Editing a minibinder against SecB

The binder covered one edge of a beta sheet, and the sheet face beside it, on the protein-export chaperone SecB from Denitrificimonas caeni. All structures and binding effects described here came from computation rather than experiment.

Target sequence: MSIQLSPLQLMQMTFTKTQVEVFETVEDAGEFWAPQFDFEGVNLLVENTIGQQENNTTDFMVALRVAVLNEADAVKKAPYTFDIAVQGVFKLAESFTCEDRRDLVRVNGSAMLYGAIRDMLQQITARSMYGTLLLPTLHFLPESTDSKKL

Starting binder, 69 residues: MEAVRIEFGDDVEFRAIADVAREEGFRVRRDERTGSLVLEPLDGEPVDPRRVARLFYRLQRRYEAARRR

The two are predicted to dock like this:
């Protein structure tokens, strides 16, 4: 096996919000056990933002927020209410060519930041009331150009 | 001029973003071609990386706060 440095590098990462709270239901519907929790049906909020100074062709900032707010009208509740946000500084090699450099960074950068959020949530919940919660694996997909025309 | 381009994940309350940008010394316009927000420095001073990072941080926090309301 050989390895090479990626043309996309995460240079700096900062968590900007880390809010995790045990969700207690008033219903006697059984107790949560987070290690076996299934996210199917959960309203999982995943949002990204990308920023770039226009005279900087290689440096990008990406922010990712992952949350389950467990609002009263949510059909399925999770064992924890959480809202975790992280931002990263990314460098995409000037020599790397692609159709949309910002979208490439948004997609791949968000995936890297999601892994960091998943690890943070897992660590925070490891000693919490319902045990460790592990976020599901997500595919971050390229933005369709057709969506920009609407 | 050394503008900063930002694309939020969802619609944004433009005035809220413009207020934070002004506090950081930027004005905001929407780029009709892309839908991006473009932040241009008001004072002609160089825009160094730390200033850009602070701007991005503050805008993101305001965007997240606005979406909860």
């Amino acid at each position: 096996m050989s390895i090479q440095l990626s043309p996309l590098q995460l240079m700096q990462m900062t968590f900007t919000k880390t809010q995790v709270e045990v969700f207690e239901t008033v219903e006697d519907a059984g107790e949560f056990w987070a290690p076996q929790f299934d996210f199917e049906g959960v309203n999982l909020l995943v949002e990204n933002t990308i920023g770039q100074q226009e005279n900087n062709t290689t440096d990008f900032m990406v922010a990712l927020r992952v949350a389950v707010l467990n609002e009263a009208d949510a059909v399925k509740k999770a064992p924890y209410t959480f809202d975790i946000a992280v931002q990263g500084v990314f460098k995409l090699a000037e020599s790397f060519t692609c159709e949309d450099r910002r979208d490439l960074v948004r997609v791949n950068g968000s995936a890297m930041l999601y892994g960091a959020i998943r690890d943070m949530l897992q660590q925070i919940t490891a000693r919490s009331m319902y045990g460790t919660l592990l976020l599901p694996t997500l595919h971050f997909l390229p933005e369709s150009t057709d969506s920009k025309k609407l | 001029m050394e503008a900063v381009r930002i694309e939020f994940g969802d619609d944004v309350e433009f005035r809220a973003i413009a207020d934070v940008a002004r506090e950081e010394g930027f004005r905001v316009r929407r780029d009709e071609r892309t839908g991006s927000l473009v932040l241009e420095p008001l004072d002609g001073e160089p825009v160094d990386p730390r200033r850009v990072a602070r701007l991005f941080y503050r805008l993101q926090r305001r965007y997240e706060a606005a979406r909860r309301r």

At the start, the binder's first strand and its flanking loops paired backbone to backbone with the target stretch from N48 to E54. Its second helix lay across the sheet, over target T49, M61, A63 and Q87. Each round edited the baseline, meaning the best design up to that point, and was compared with it.

Round 1 tried I6A in the first strand, where the isoleucine only grazed target T49, I50 and G51. Predicted affinity fell sharply, and the variant could not be placed reliably on the target. Such light contacts hardly explained the loss, but the isoleucine may have braced the strand, and alanine is also a poorer strand former.

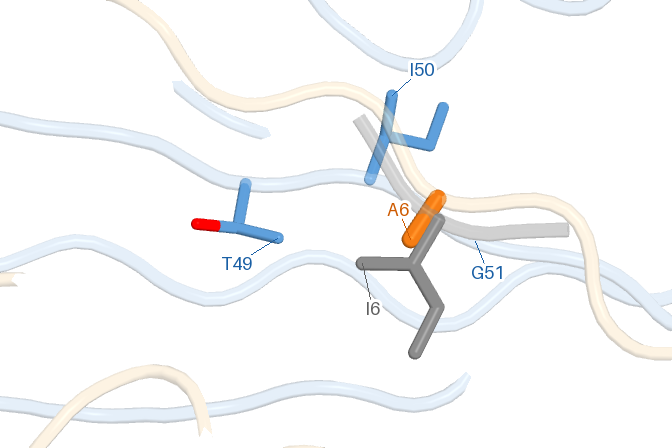
I6A beside target T49, I50 and G51, with the old side chain gray, the new one orange and target residues blue. These views use one predicted model apiece and draw its polar contacts as dashes; the discussion ignores those that don't recur across predictions.

Round 2 combined E2Q, F56L and E64R. Binder E2 hydrogen-bonded to target Q53 and N55, helix residue F56 rested on target T49, G51, M61, V62, A63 and Q87, and binder E64 formed a salt bridge with target K17. The calculation strongly disfavored the set and gave no dependable binding mode. Leucine may have covered the sheet less well, and arginine could have repelled K17, but neither effect was isolated.

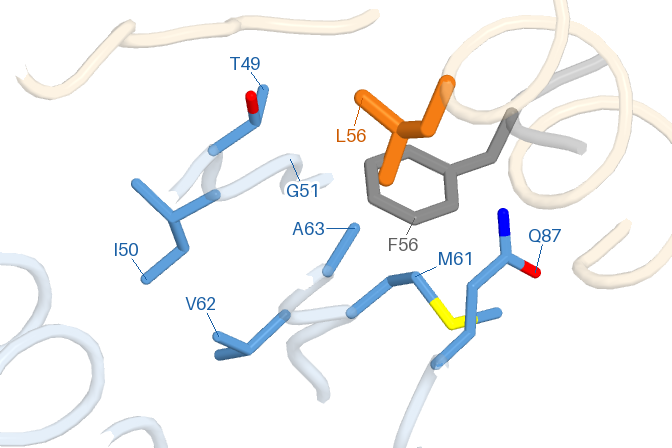
F56L with target T49, G51, M61, A63 and Q87.

Round 3 brought E2D, G9P and Q60W. E2 had the hydrogen bonds just described, loop residue G9 paired with the backbone of target N48, and Q60, in the second helix, hydrogen-bonded to target T49 while leaning on target A63. The modelled interface deteriorated. With the binder's placement uncertain, no edit could be singled out.

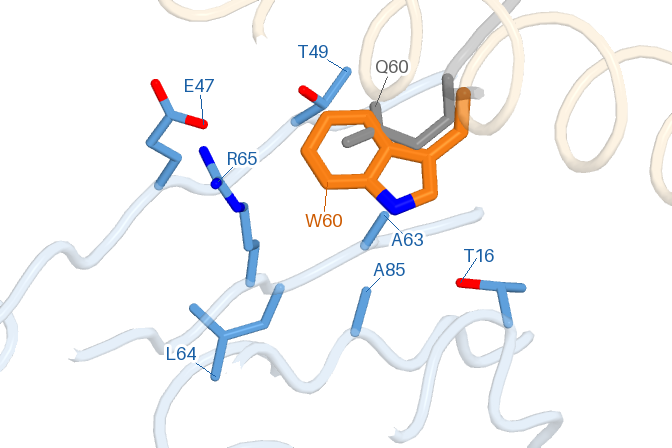
Q60W among target T16, T49, A63, R65 and A85.

Round 4 made E7D, Y57R and R68S. Strand residue E7 paired with the backbone of target I50 and formed salt bridges with target R102 and R106, but lay near the negative target E143. In the helix, Y57 touched target T16 and Q87, while R68 bridged to target D83 but sat close to the positive target K17 and R65. Predicted affinity rose, and all three edits entered the baseline. D7 kept the pairing and the R102 bridge, away from E143, while R57 and S68 made only glancing contact. Relief of charge repulsion may have outweighed the lost contacts, though the credit could not be divided.

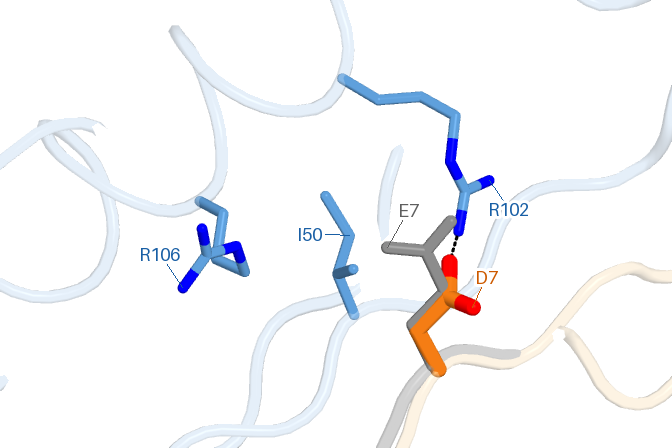
E7D with target I50, R102 and R106.

Round 5 tested A3N, R5D and F56S. Binder A3 paired with the backbone of target E54, R5 paired with target Q52 and formed a salt bridge with E54, and F56 still covered its patch of sheet. This combination was heavily disfavored by the calculation, which found no convincing arrangement for the complex. Stripping away the aromatic ring and putting an acid beside E54 were both plausible causes.

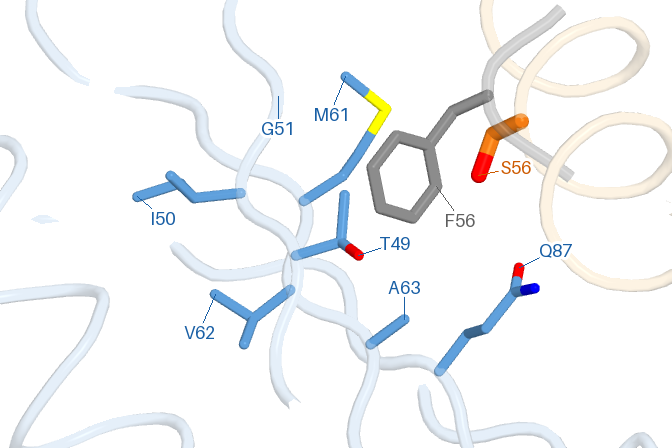
F56S, laid onto the earlier design's pose, with target T49, G51, M61, A63 and Q87.

Round 6 made the single edit R5K. Besides its backbone pairing and salt bridge, the arginine lay against target E54 and R102. A steep fall in predicted affinity followed. Lysine kept the pairing with target Q52 but none of those side-chain contacts. Positive charge alone was apparently insufficient, and arginine's reach and flat guanidinium group probably mattered.

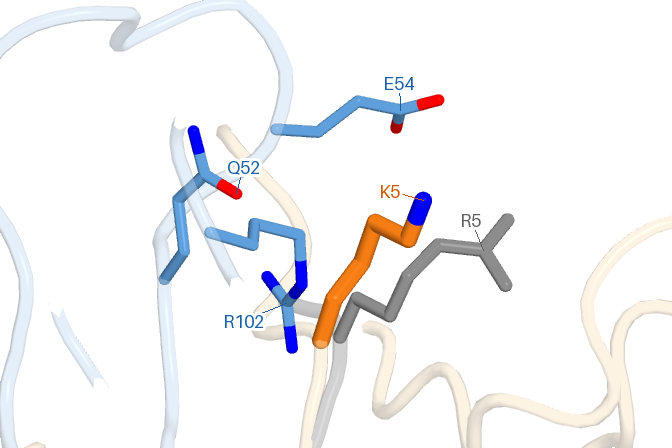
R5K near target Q52, E54 and R102.

Round 7 tried Q60W alone, replacing the glutamine that hydrogen-bonded to target T49 and touched target A63. The modelled interface deteriorated badly. Tryptophan hydrogen-bonded to target T16 instead and spread over target T49, A63, L64, R65 and A85. The wider contact did not help, perhaps because the bulky ring changed how the helix sat and gave up the polar match to T49.

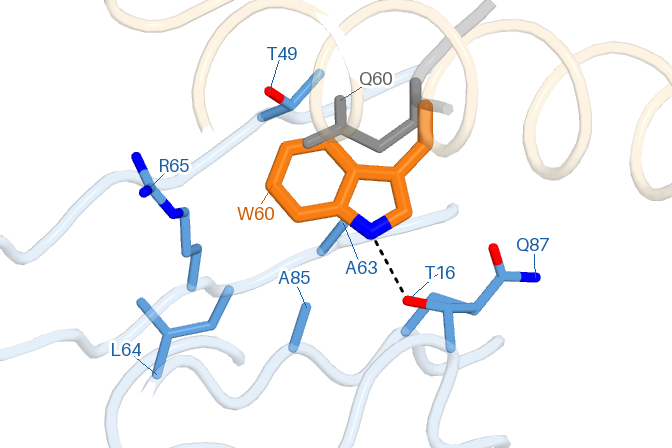
Q60W against target T16, T49, A63, L64, R65 and A85.

Round 8 grouped I6F, V38I and V52Y. Binder I6 brushed the target's edge strand and R102, V38 in the third strand just reached target E54, and helix residue V52 sat on target M61. Predicted affinity dropped a long way. F6 settled on target G51, I38 remained peripheral, and Y52 added hydrogen bonds to the backbone of target G51 and Q52. Two new rings converging on G51 may have crowded the strand pairing.

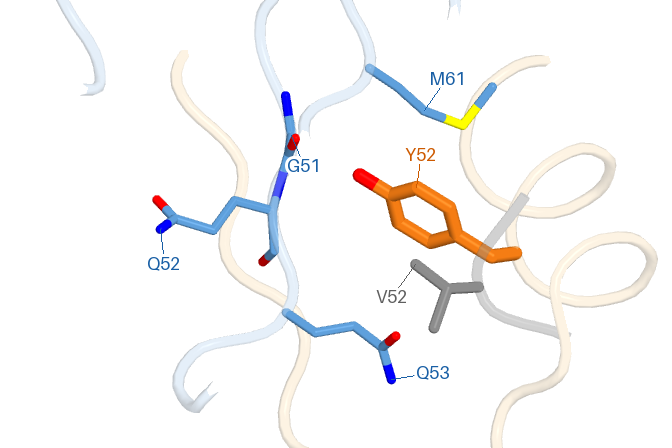
V52Y with target G51, Q52, Q53 and M61.

Round 9 introduced A53Q in the second helix, where the alanine scarcely reached target M61. The calculation favored it, and it was carried forward. The glutamine lay against target M61 and V89. Its longer side chain probably filled spare room over this hydrophobic pair while leaving the amide free to face water.

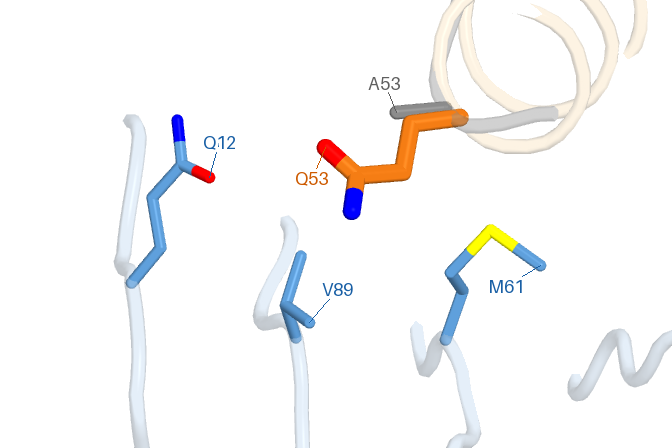
A53Q with target Q12, M61 and V89.

Round 10 applied Q60W to the updated baseline, in which Q60 still engaged target T49 and A63. Predicted affinity fell by a wide margin. The ring made much the same contacts as in round 7, again trading the T49 hydrogen bond for one to target T16. The mismatch therefore seemed to persist with either residue at binder position 53.

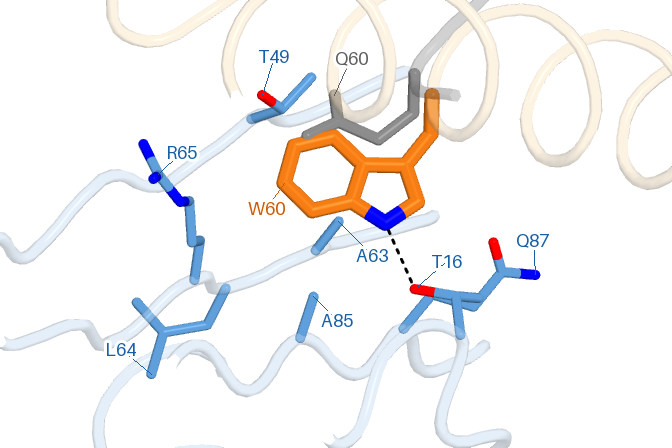
Q60W beside target T16, T49, A63, R65 and Q87.

Round 11 tested R61I, at a helix position whose arginine had no lasting contact with the target. The edit was disfavored by the calculation. Isoleucine reached target T16, but binder A3 and R5 no longer nestled against target E54, and Q60 lay less closely on target T49. A small shift of the whole binder may have cost more than the new contact gave.

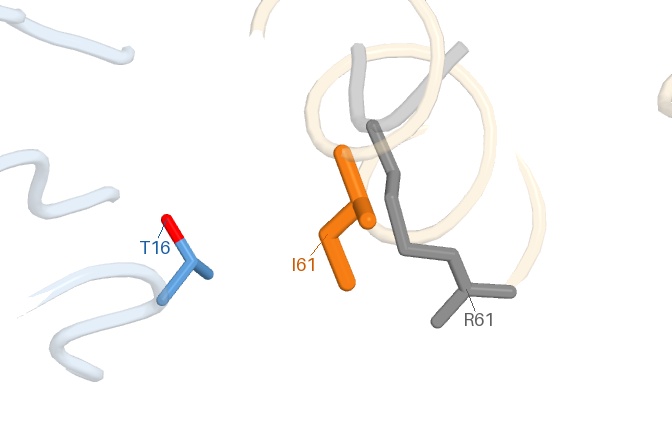
R61I next to target T16.

Round 12 combined the loop edits M1G, E2D and G9P. Binder M1 had no stable partner, E2 hydrogen-bonded to target Q53, and G9 paired with the backbone of target N48. The modelled interface improved, so all three joined the baseline. G1 paired with the backbone of target N55, and D2 hydrogen-bonded to the same residue. Proline, lacking a backbone NH, gave up the N48 pairing but fitted against target E47, N48 and T49, and may have stiffened the loop. No edit was isolated, although the result suggested that Q60W had been the burden in round 3.

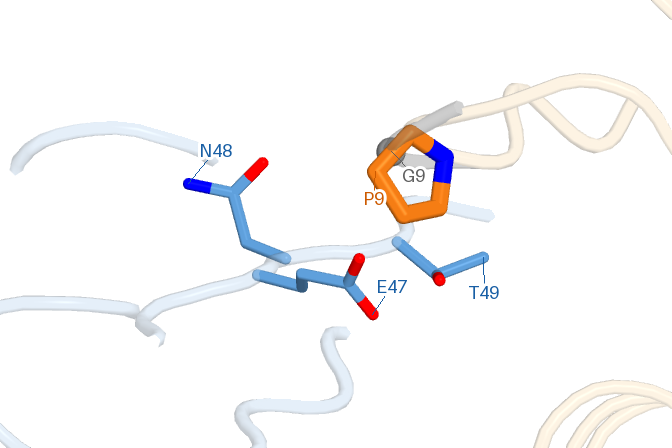
G9P against target E47, N48 and T49.

Round 13 made G25R, Q60W and R61I. Neither loop residue G25 nor R61 held on to the target, while Q60 hydrogen-bonded to target T49 and touched target A63 and Q87. There was a large drop in predicted affinity. R25 stayed out of the interface, I61 met target T16, and W60 covered the sheet without the T49 hydrogen bond. Both helix edits had already fared poorly alone and probably contributed here.

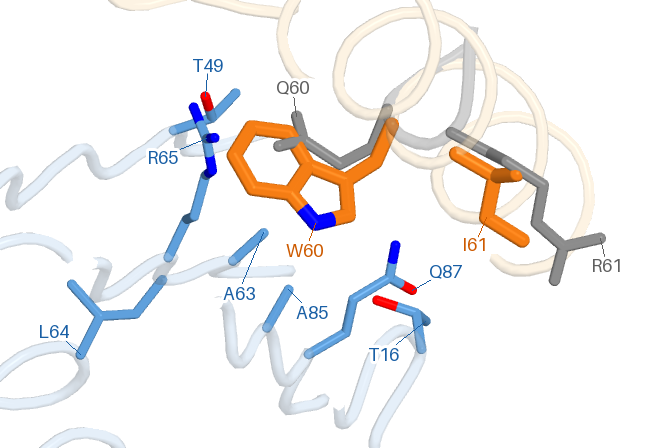
Q60W and R61I with target T16, T49, A63, R65 and Q87.

Round 14 tried D7Q. The aspartate paired with and lay against target I50, and formed a salt bridge with target R102. Predicted affinity was essentially unchanged, and the baseline kept D7. Glutamine preserved the backbone pairing but lost the bridge, which suggested that the charge was dispensable, as exposed salt bridges often are.

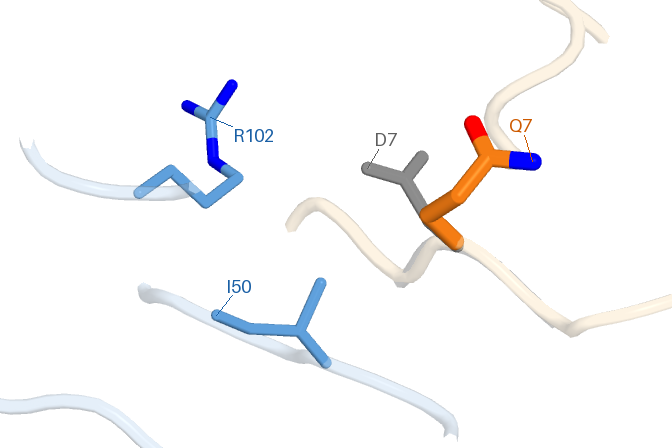
D7Q with target I50 and R102.

Round 15 put together R15D, V28A and Q60W. Binder R15, in the first helix, and V28, in the second strand, had no persistent target contacts, and Q60 had its usual hydrogen bond to target T49. The calculation strongly disfavored the variant. D15 and A28 remained off the interface, while W60 rested on target E47, T49 and A63 without that bond. Binder F8 and P9 also slipped off T49. Tryptophan was the likeliest cause, though the other edits could have disturbed the fold.

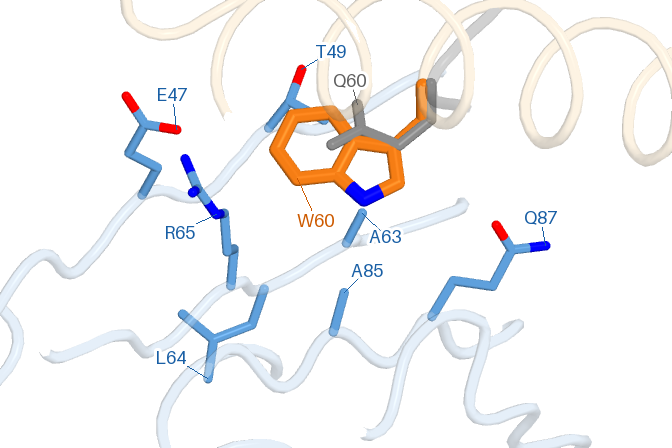
Q60W near target E47, T49, A63 and R65.

Round 16 tested R5D, Q60N and Y63R. R5 bridged to target E54, Q60 engaged target T49, A63 and Q87, and binder Y63, in the second helix, skimmed target E47. The modelled interface deteriorated markedly. D5 formed a salt bridge with target R102 instead, and R63 formed one with E47. N60 kept the T49 hydrogen bond but lost touch with A63 and Q87. New charge pairs apparently could not replace the fit of the longer side chains at 5 and 60, though the blame could not be apportioned.

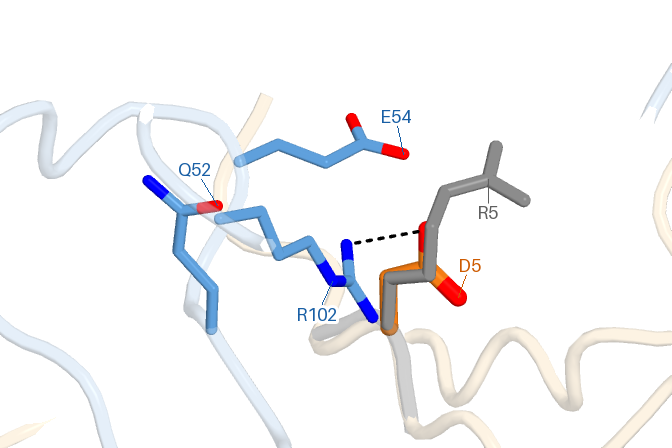
R5D with target Q52, E54 and R102.

Round 17 combined A3V, I6K and R57K. Binder A3 paired with and touched target E54, I6 lightly met the edge strand, and R57 lay on target Q87. Predicted affinity fell steeply, and no trustworthy placement emerged. Given round 1, losing the isoleucine was a reasonable suspect, but the other edits were not tested separately.

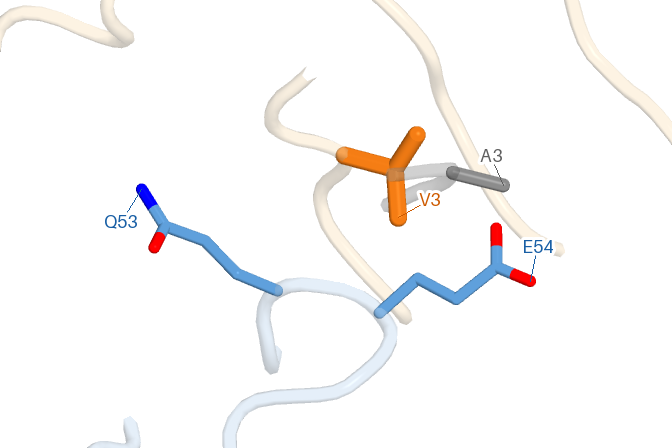
A3V beside target Q53 and E54.

The best design overall was the one from round 12, carrying M1G, E2D, E7D, G9P, A53Q, Y57R and R68S. Its predicted binding was far better than that of the start, and its interface was modelled with confidence.

Final sequence: GDAVRIDFPDDVEFRAIADVAREEGFRVRRDERTGSLVLEPLDGEPVDPRRVQRLFRRLQRRYEAARSR

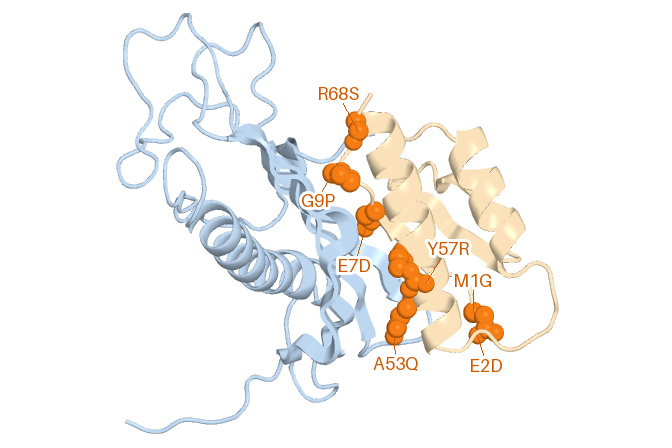
The final complex, with the target pale blue, the binder pale orange and side chains that differ from the start as orange spheres.

The predictions favored a binder that paired with the target's edge strand through positions 1, 3, 5 and 7 and laid a closely fitting helix on the sheet. In the strand, they preferred arginine at 5, facing target E54, and isoleucine at 6, despite its sparse contacts. Position 7 accepted an acid or a neutral amide. In the helix, they favored glutamine at 53 over target M61 and V89, and glutamine at 60 against target T49 and A63. F56 had the broadest contact, and its aromatic ring looked worth keeping, although it was only ever changed alongside other edits. Small residues at 1 and 2, proline at 9, arginine at 57 and serine at 68 were likewise supported only in groups.

The calculations argued against tryptophan at 60, lysine at 5, alanine at 6 and isoleucine at 61, and less directly against extra rings around target G51 or positive charge near target K17 and R65. On this surface, they favored added contact mainly where it left the strand pairing and the seating of the helix intact.